# Fitting a minibinder to a terminase surface

How does a small protein cover greasy side chains, satisfy a strand's backbone and accommodate positive charges, all on one surface? That was the problem posed by this site on a terminase large subunit domain-containing protein from Bacillales.

The target sequence: MLKLTDKQRKQLAWEAQSELARRSYRDYVVHVHLGNYKHFRHTEYIADRLEPIARGKQKYMFIEMPPRHGKSMTVTESFPSYYLSKNPSKRVIAASYSDTLAKKFGRLNRSKLEEYGLELFGVSLSQSNSSQSNWDVAAEDGGMISTGIGGSITGQGADLQIIETLFKNAR

The starting minibinder, 78 residues long: MKPLELYKKIRGKSPKEVLKILEEQPEYKDKEIIIFSVTIDEKEGKAYITIDFFYMENGKFKVDREEEEIPLEEFLKQ

Computed backbone of the complex, before any changes:
Amino acid sequence: MLKLTDKQRKQLAWEAQSELARRSYRDYVVHVHLGNYKHFRHTEYIADRLEPIARGKQKYMFIEMPPRHGKSMTVTESFPSYYLSKNPSKRVIAASYSDTLAKKFGRLNRSKLEEYGLELFGVSLSQSNSSQSNWDVAAEDGGMISTGIGGSITGQGADLQIIETLFKNAR
Amino acid sequence: MKPLELYKKIRGKSPKEVLKILEEQPEYKDKEIIIFSVTIDEKEGKAYITIDFFYMENGKFKVDREEEEIPLEEFLKQ
Repeated sequence: MLKLTDKQRKQLAWEAQSELARRSYRDYVVHVHLGNYKHFRHTEYIADRLEPIARGKQKYMFIEMPPRHGKSMTVTESFPSYYLSKNPSKRVIAASYSDTLAKKFGRLNRSKLEEYGLELFGVSLSQSNSSQSNWDVAAEDGGMISTGIGGSITGQGADLQIIETLFKNAR
Repeated sequence: MKPLELYKKIRGKSPKEVLKILEEQPEYKDKEIIIFSVTIDEKEGKAYITIDFFYMENGKFKVDREEEEIPLEEFLKQ
């Protein structure tokens, strides 16, 4: 029986988790949250439905409304970084009901691409355009713009739009 | 609204314009997440235009899907 040190076990686990994250968004979203996230059944289902969007050739948009639990971490906080890693020439617009939330979502996806993009997918953050609300993929045409829903950003040129609003079931 | 009809209305629109169009559709008002997508399959020469509707009903999370399949050549003429 091969006996591994604790360091060797941790490295093998990390490499296995990294390979799973390369292969599926479901595992990517868990990997980039370092144990601060686990899926519920519904978040797994959402993640699995987002995978074809990341793998298809032409996507226009999807719309998320703020969910009761875990949905922002599954969708708005993570999916743009996965999508742009898989499609580094594509453009994402994320619109949120406040500028503060838009900046948060832009920053969180920027951080995930910056921290994980090179190791997992060979993709890096541009150093010349990397603000929280407007950042590019290095050496590629792709990037993410985040804005409040009332902003003047057009939908032209976007390959993916994420629209997260507060709500509607209160009617 | 059928998926291709929705695509024609929202393509190129701003997030604000898209939200307004969706808010005008009564069948979308009780959905928590709506995912609209177009998938191109060049090998089969097809485009798939899909709407997934995510919602809560009686404490259970549900998803419905509407999808139209059209020839890719026809989609590119849209």

Every structure and every shift in binding here came from computation, and none was checked by experiment.

In the starting model, the binder presented its second helix and three strands to the target, with further contacts from its first helix and loops. Each candidate carried one mutation on the current lead, the best design up to that point.

## 1. Leu19Asn

Leu19Asn, in the binder's second helix, was predicted to impair binding severely. The leucine had rested against target Ile149 and Thr165, whereas the asparagine variant could not be placed reliably. A shorter, polar amide was probably a poor substitute for hydrocarbon on this patch. The starting design remained the current lead.

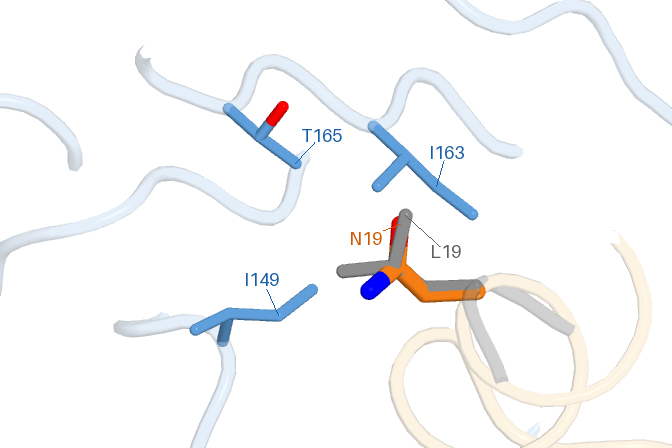
Leu19Asn overlaid on the earlier pose, with the old side chain gray, the new one orange, and target Ile149, Ile163 and Thr165 blue. Only one of the repeated predictions is pictured each time, with dashes for its possible hydrogen bonds; only those that persist from model to model count as bonds in the text.

## 2. Glu42Ala

With Glu42Ala, in a binder loop, the modelled interaction got much weaker, and the mutation was dropped. The glutamate had made no consistent contact with the target, yet without it no dependable complex emerged. The contacts did not explain this result.

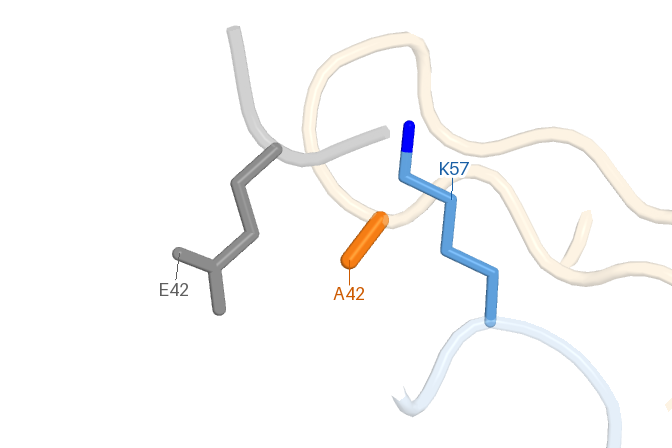
Binder mutation Glu42Ala, shown with target Lys57.

## 3. Met56Tyr

Met56Tyr, on the binder's second strand, outperformed the starting design in silico and became the current lead. The methionine had no regular partner on the target, while the tyrosine grazed target His42 and Lys71. Its stiff ring and polar tip may have suited these polar neighbours, although such light contact offered only a tentative explanation.

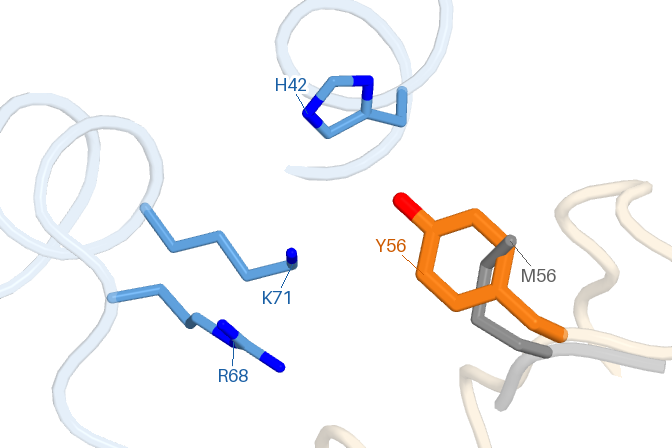
Met56Tyr with target His42, Arg68 and Lys71.

## 4. Arg65Glu

On the binder's third strand, Arg65Glu was expected to leave affinity about unchanged. The arginine had sat close to another positive charge, target Arg49, and glutamate turned that encounter into a salt bridge. Binder Glu32 also gained a bridge to target Arg68. Why no benefit? Perhaps water screened these charges enough that neither repulsion nor attraction counted for much. The current lead kept its arginine.

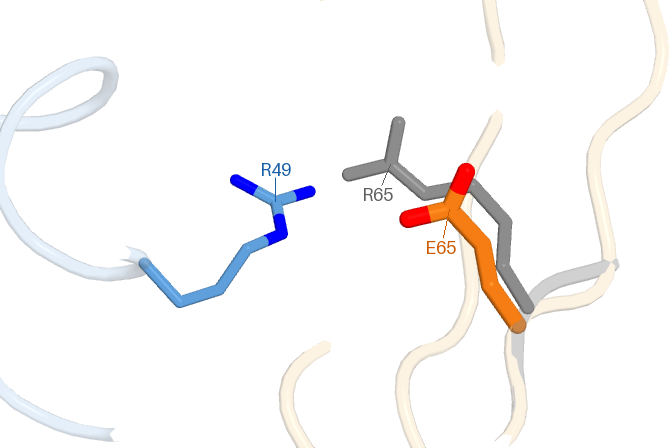
The Arg65Glu charge reversal beside target Arg49.

## 5. Ile35Ser

The candidate carrying Ile35Ser, in the binder's first strand, underperformed badly in silico and was set aside. Isoleucine had lightly touched target Arg49, Leu50, Ile53, Phe62 and Ile63, a mostly hydrophobic group. Serine only skimmed target Arg49 and Glu64, and the binder adopted a different pose. Taken together, the isoleucine's light contacts may have helped to position the strand.

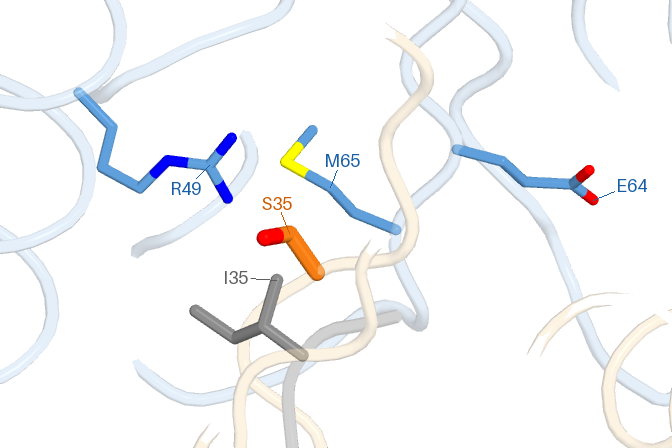
Ile35Ser with target Arg49, Glu64 and Met65, the old binder superimposed on the new pose.

## 6. Pro15Gly

Pro15Gly made the design far less likely to bind, by the model. Early in the binder's second helix, the proline ring had nestled against target Ala95 and Ile163; with glycine, no convincing arrangement was found. Glycine removes the ring's nonpolar surface and frees the backbone, and either effect could have been responsible. Proline stayed.

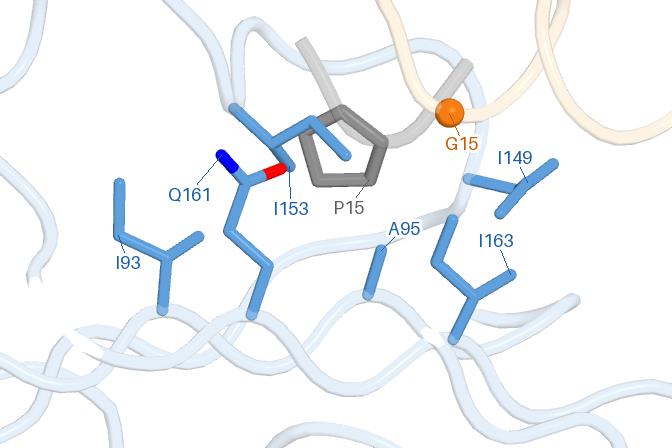
Pro15Gly among target Ile93, Ala95, Ile149, Ile153, Gln161 and Ile163.

## 7. Asp52Ser

Asp52Ser, on the binder's second strand, was expected to reduce affinity and was not retained. Aspartate had formed a salt bridge with target Arg49, which serine scarcely reached. Contacts appeared elsewhere: binder Ile10 and Ile33 met target Tyr60 and Met65, respectively, and binder Val38 made a backbone hydrogen bond to that tyrosine. They apparently could not make up for the lost charge pair.

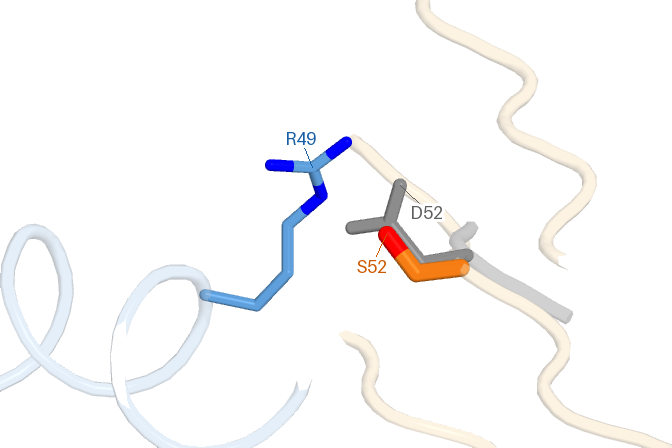
Asp52Ser next to target Arg49.

## 8. Ile33Glu

After Ile33Glu, in the binder's first strand, the modelled interaction became far weaker. Isoleucine had lain against target Ile46. Glutamate instead made a salt bridge with target Lys71, and the pose shifted. Binder Ile35, Ile40 and Asp52 found new contacts, but binder Leu19 lost its packing with target Ile149, as did binder Phe54 with target Arg49. The new charge pair seemed a poor trade for the original fit, and the current lead stood.

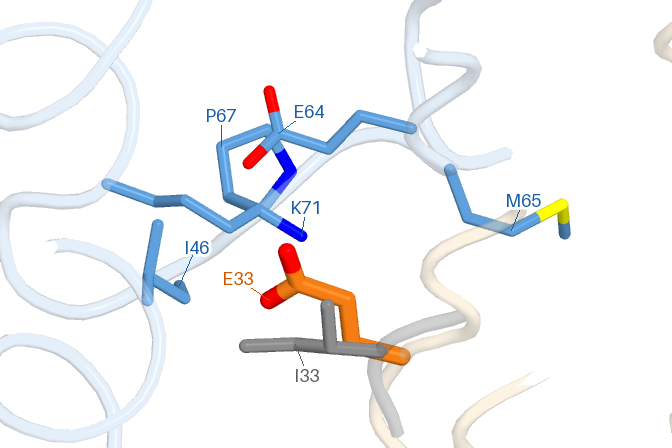
Ile33Glu with target Ile46, Glu64, Met65, Pro67 and Lys71, the old binder aligned to the new pose.

## 9. Phe36Lys

Further along that binder strand, Phe36Lys was predicted to impair binding greatly and was discarded. The phenylalanine had only brushed target Tyr60, Met61 and Phe62, yet the lysine variant had no trustworthy placement. A flexible, charged side chain was plausibly ill suited to this aromatic and nonpolar stretch.

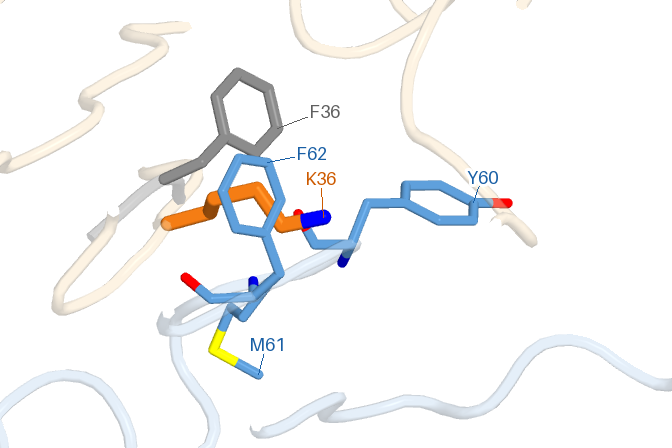
Phe36Lys overlaid on the earlier pose, with target Tyr60, Met61 and Phe62.

## 10. Lys31Arg

Lys31Arg, in a binder loop, performed about level with the current lead in silico and was not adopted. Lysine had made glancing contact with target Lys168, and arginine found no lasting partner. Binder Ile10, Glu32 and Val38 gained contacts without an evident payoff. Exchanging one positive side chain for another probably mattered little at so loosely engaged a position.

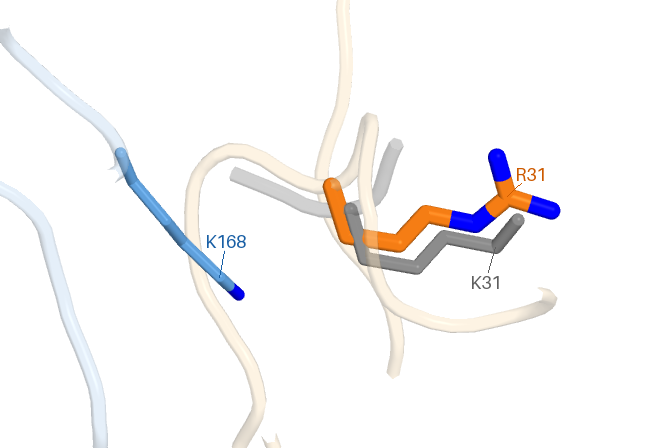
Lys31Arg, shown with target Lys168.

## 11. Glu23Asp

Glu23Asp left the design about as likely to bind, by the model. In the binder's second helix, glutamate had just reached target Phe167 and Lys168, while the shorter aspartate formed a salt bridge with target Arg171. Binder Ile10 and Val38 also picked up contacts with target Tyr60. As with Arg65Glu, an added bridge brought no clear predicted gain, and the current lead was unchanged.

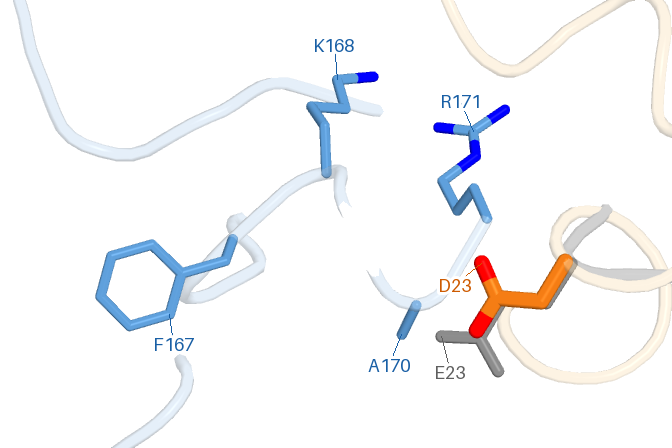
Glu23Asp with target Phe167, Lys168, Ala170 and Arg171.

## 12. Ile35Leu

Back on the binder's first strand, Ile35Leu was expected to reduce affinity, so isoleucine stayed. Leucine actually pressed more fully against target Arg49 and Ile63, and binder Ile33, Val38 and Tyr56 added contacts, so the interface offered no obvious reason. Isoleucine branches next to the backbone and favors strands. A need for both that shape and hydrophobic bulk would fit leucine's setback and serine's larger one.

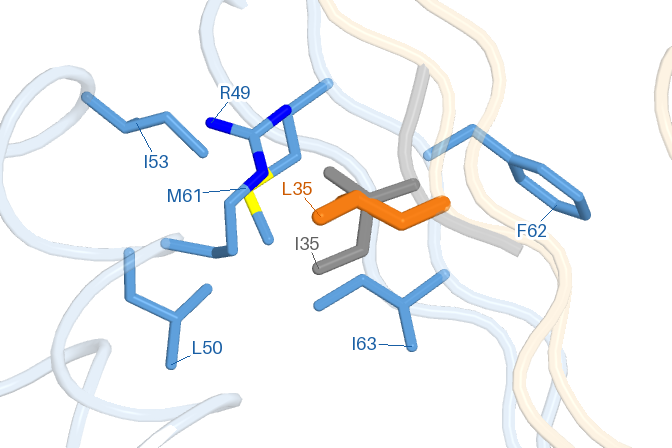
Ile35Leu amid target Arg49, Leu50, Ile53, Met61, Phe62 and Ile63.

## 13. Val18Ile

Val18Ile, in the binder's second helix, was predicted to improve binding. Valine had leaned on target Ile163; isoleucine kept that contact and also reached target Phe62. Elsewhere, binder Glu23 settled against target Phe167, and binder Ser37 against target Met61. The extra carbon probably filled spare room between hydrophobic side chains. This candidate, still carrying Met56Tyr, became the current lead.

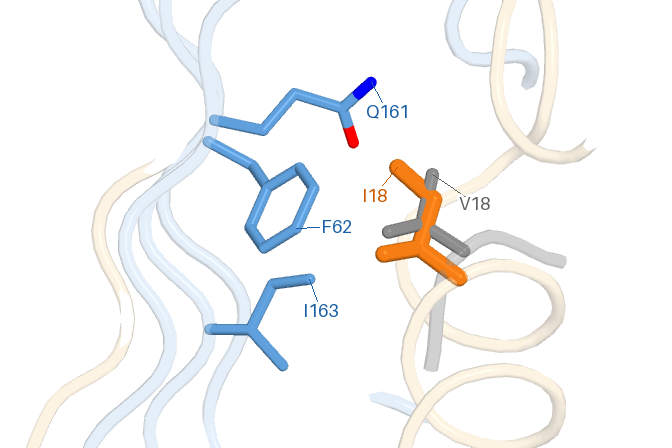
Val18Ile with target Phe62, Gln161 and Ile163.

## 14. Asp52Phe

Asp52Phe underperformed the new current lead by a wide margin in silico and went no further. The salt bridge from the binder's second strand to target Arg49 was removed, and the model could not settle on a complex. Both serine and phenylalanine lacked the negative charge, which suggested that it mattered here. The ring's bulk may have added to the damage.

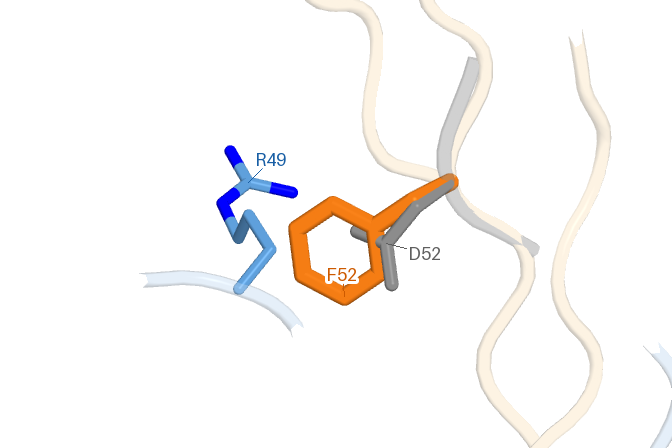
Asp52Phe superimposed on the earlier pose beside target Arg49.

## 15. Ser37Pro

Ser37Pro, in the binder's first strand, made the modelled interaction much weaker and was rejected. Serine had contacted target Met61, whereas proline met target Gln58. Binder Glu32 gained packing with target Lys71, but binder Leu19 and Phe75 lost theirs with target Ile163 and Tyr60, respectively. Proline restricts the backbone and has no amide hydrogen, so it probably distorted the strand.

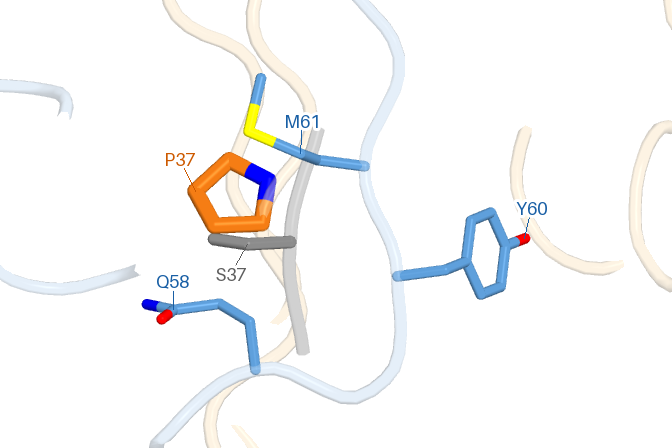
Ser37Pro alongside target Gln58, Tyr60 and Met61.

## 16. Ile10Phe

With Ile10Phe, in the binder's first helix, the design was less likely to bind, by the model. Both side chains lay against target Phe62. However, binder Leu6 and Ile34 lost their contacts with that ring, and binder Lys13 lost its backbone hydrogen bond to target Gln161. Although binder Val38 gained a backbone bond, the larger residue may have crowded out its neighbours. Isoleucine was kept.

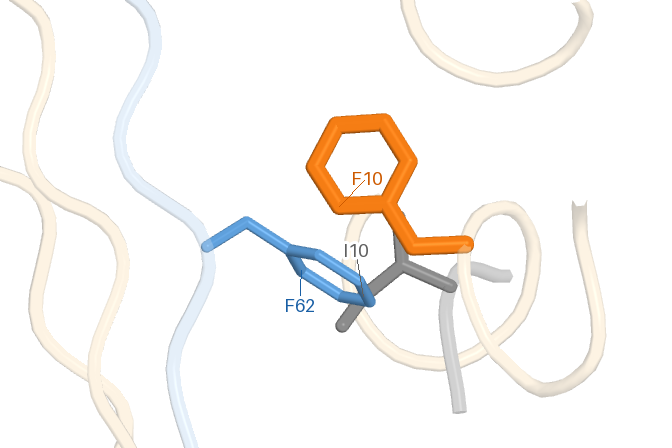
Ile10Phe against target Phe62.

## 17. Phe36Val

Phe36Val, in the binder's first strand, was predicted to impair binding and was not carried forward. In the current lead, phenylalanine touched target Tyr60 and Phe62 and shared a backbone hydrogen bond with the latter. Valine bonded to the backbone of target Met61 instead. Binder Gly12 gained a backbone bond to target Gln156, but binder Leu6 lost its packing with target Phe62, and binder Leu22 and Ile34 lost contacts with target Glu64. Together with the lysine result, this suggested that the aromatic ring helped to align the strands.

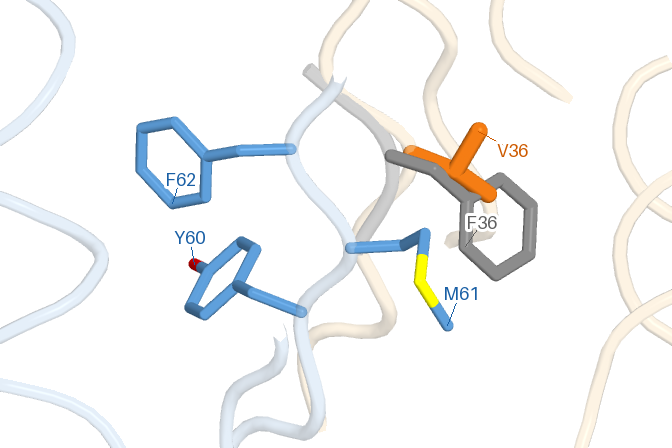
Phe36Val with target Tyr60, Met61 and Phe62.

## The resulting design and what the target asked of it

The best design overall was candidate 13, combining Met56Tyr and Val18Ile. It far outperformed the start in silico, and its interface was predicted with confidence.

Its sequence: MKPLELYKKIRGKSPKEILKILEEQPEYKDKEIIIFSVTIDEKEGKAYITIDFFYYENGKFKVDREEEEIPLEEFLKQ

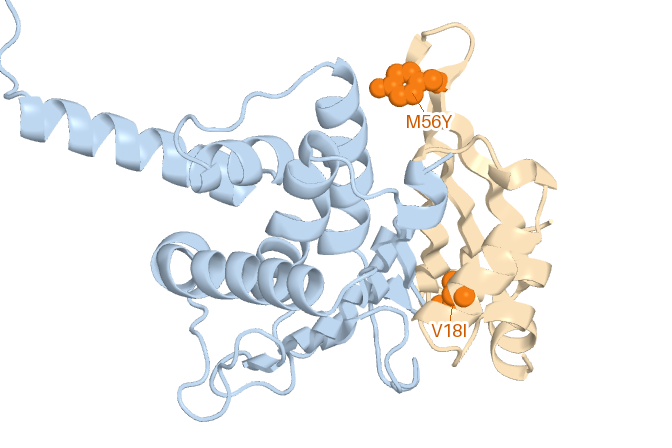
The whole final complex, with the target pale blue, the binder pale orange, and binder Ile18 and Tyr56 as orange spheres.

First, the predictions favored a regular binder strand running beside the target's. Binder Ile34, Phe36, Val38 and Ile40 made backbone hydrogen bonds with target Glu64, Phe62, Lys59 and Lys57, respectively. Of the side chains tried along it, the models preferred isoleucine at 33 and 35 and an aromatic ring at 36.

Second, they favored closely fitted hydrocarbon. Binder Pro15, Ile18 and Leu19 covered the patch around target Ile163, and Ile18 joined binder Leu6, Ile10 and Leu22 around target Phe62. Binder Phe54, Phe61 and Val63, never varied, covered the target helix bearing Tyr45 and Ile46, while tyrosine was preferred to methionine at binder position 56.

Third, they favored an acidic residue at binder position 52, facing target Arg49. New salt bridges from binder positions 23 and 65 brought no clear advantage.

The changes to avoid in the binder, by these predictions, were polar or charged replacements at 19, 33, 35 and 36, glycine at 15, proline at 37 and a bulky ring at 10. Even the hydrophobic substitutes at 35 and 36 fell short, and Glu42 was best kept despite having no steady partner on the target.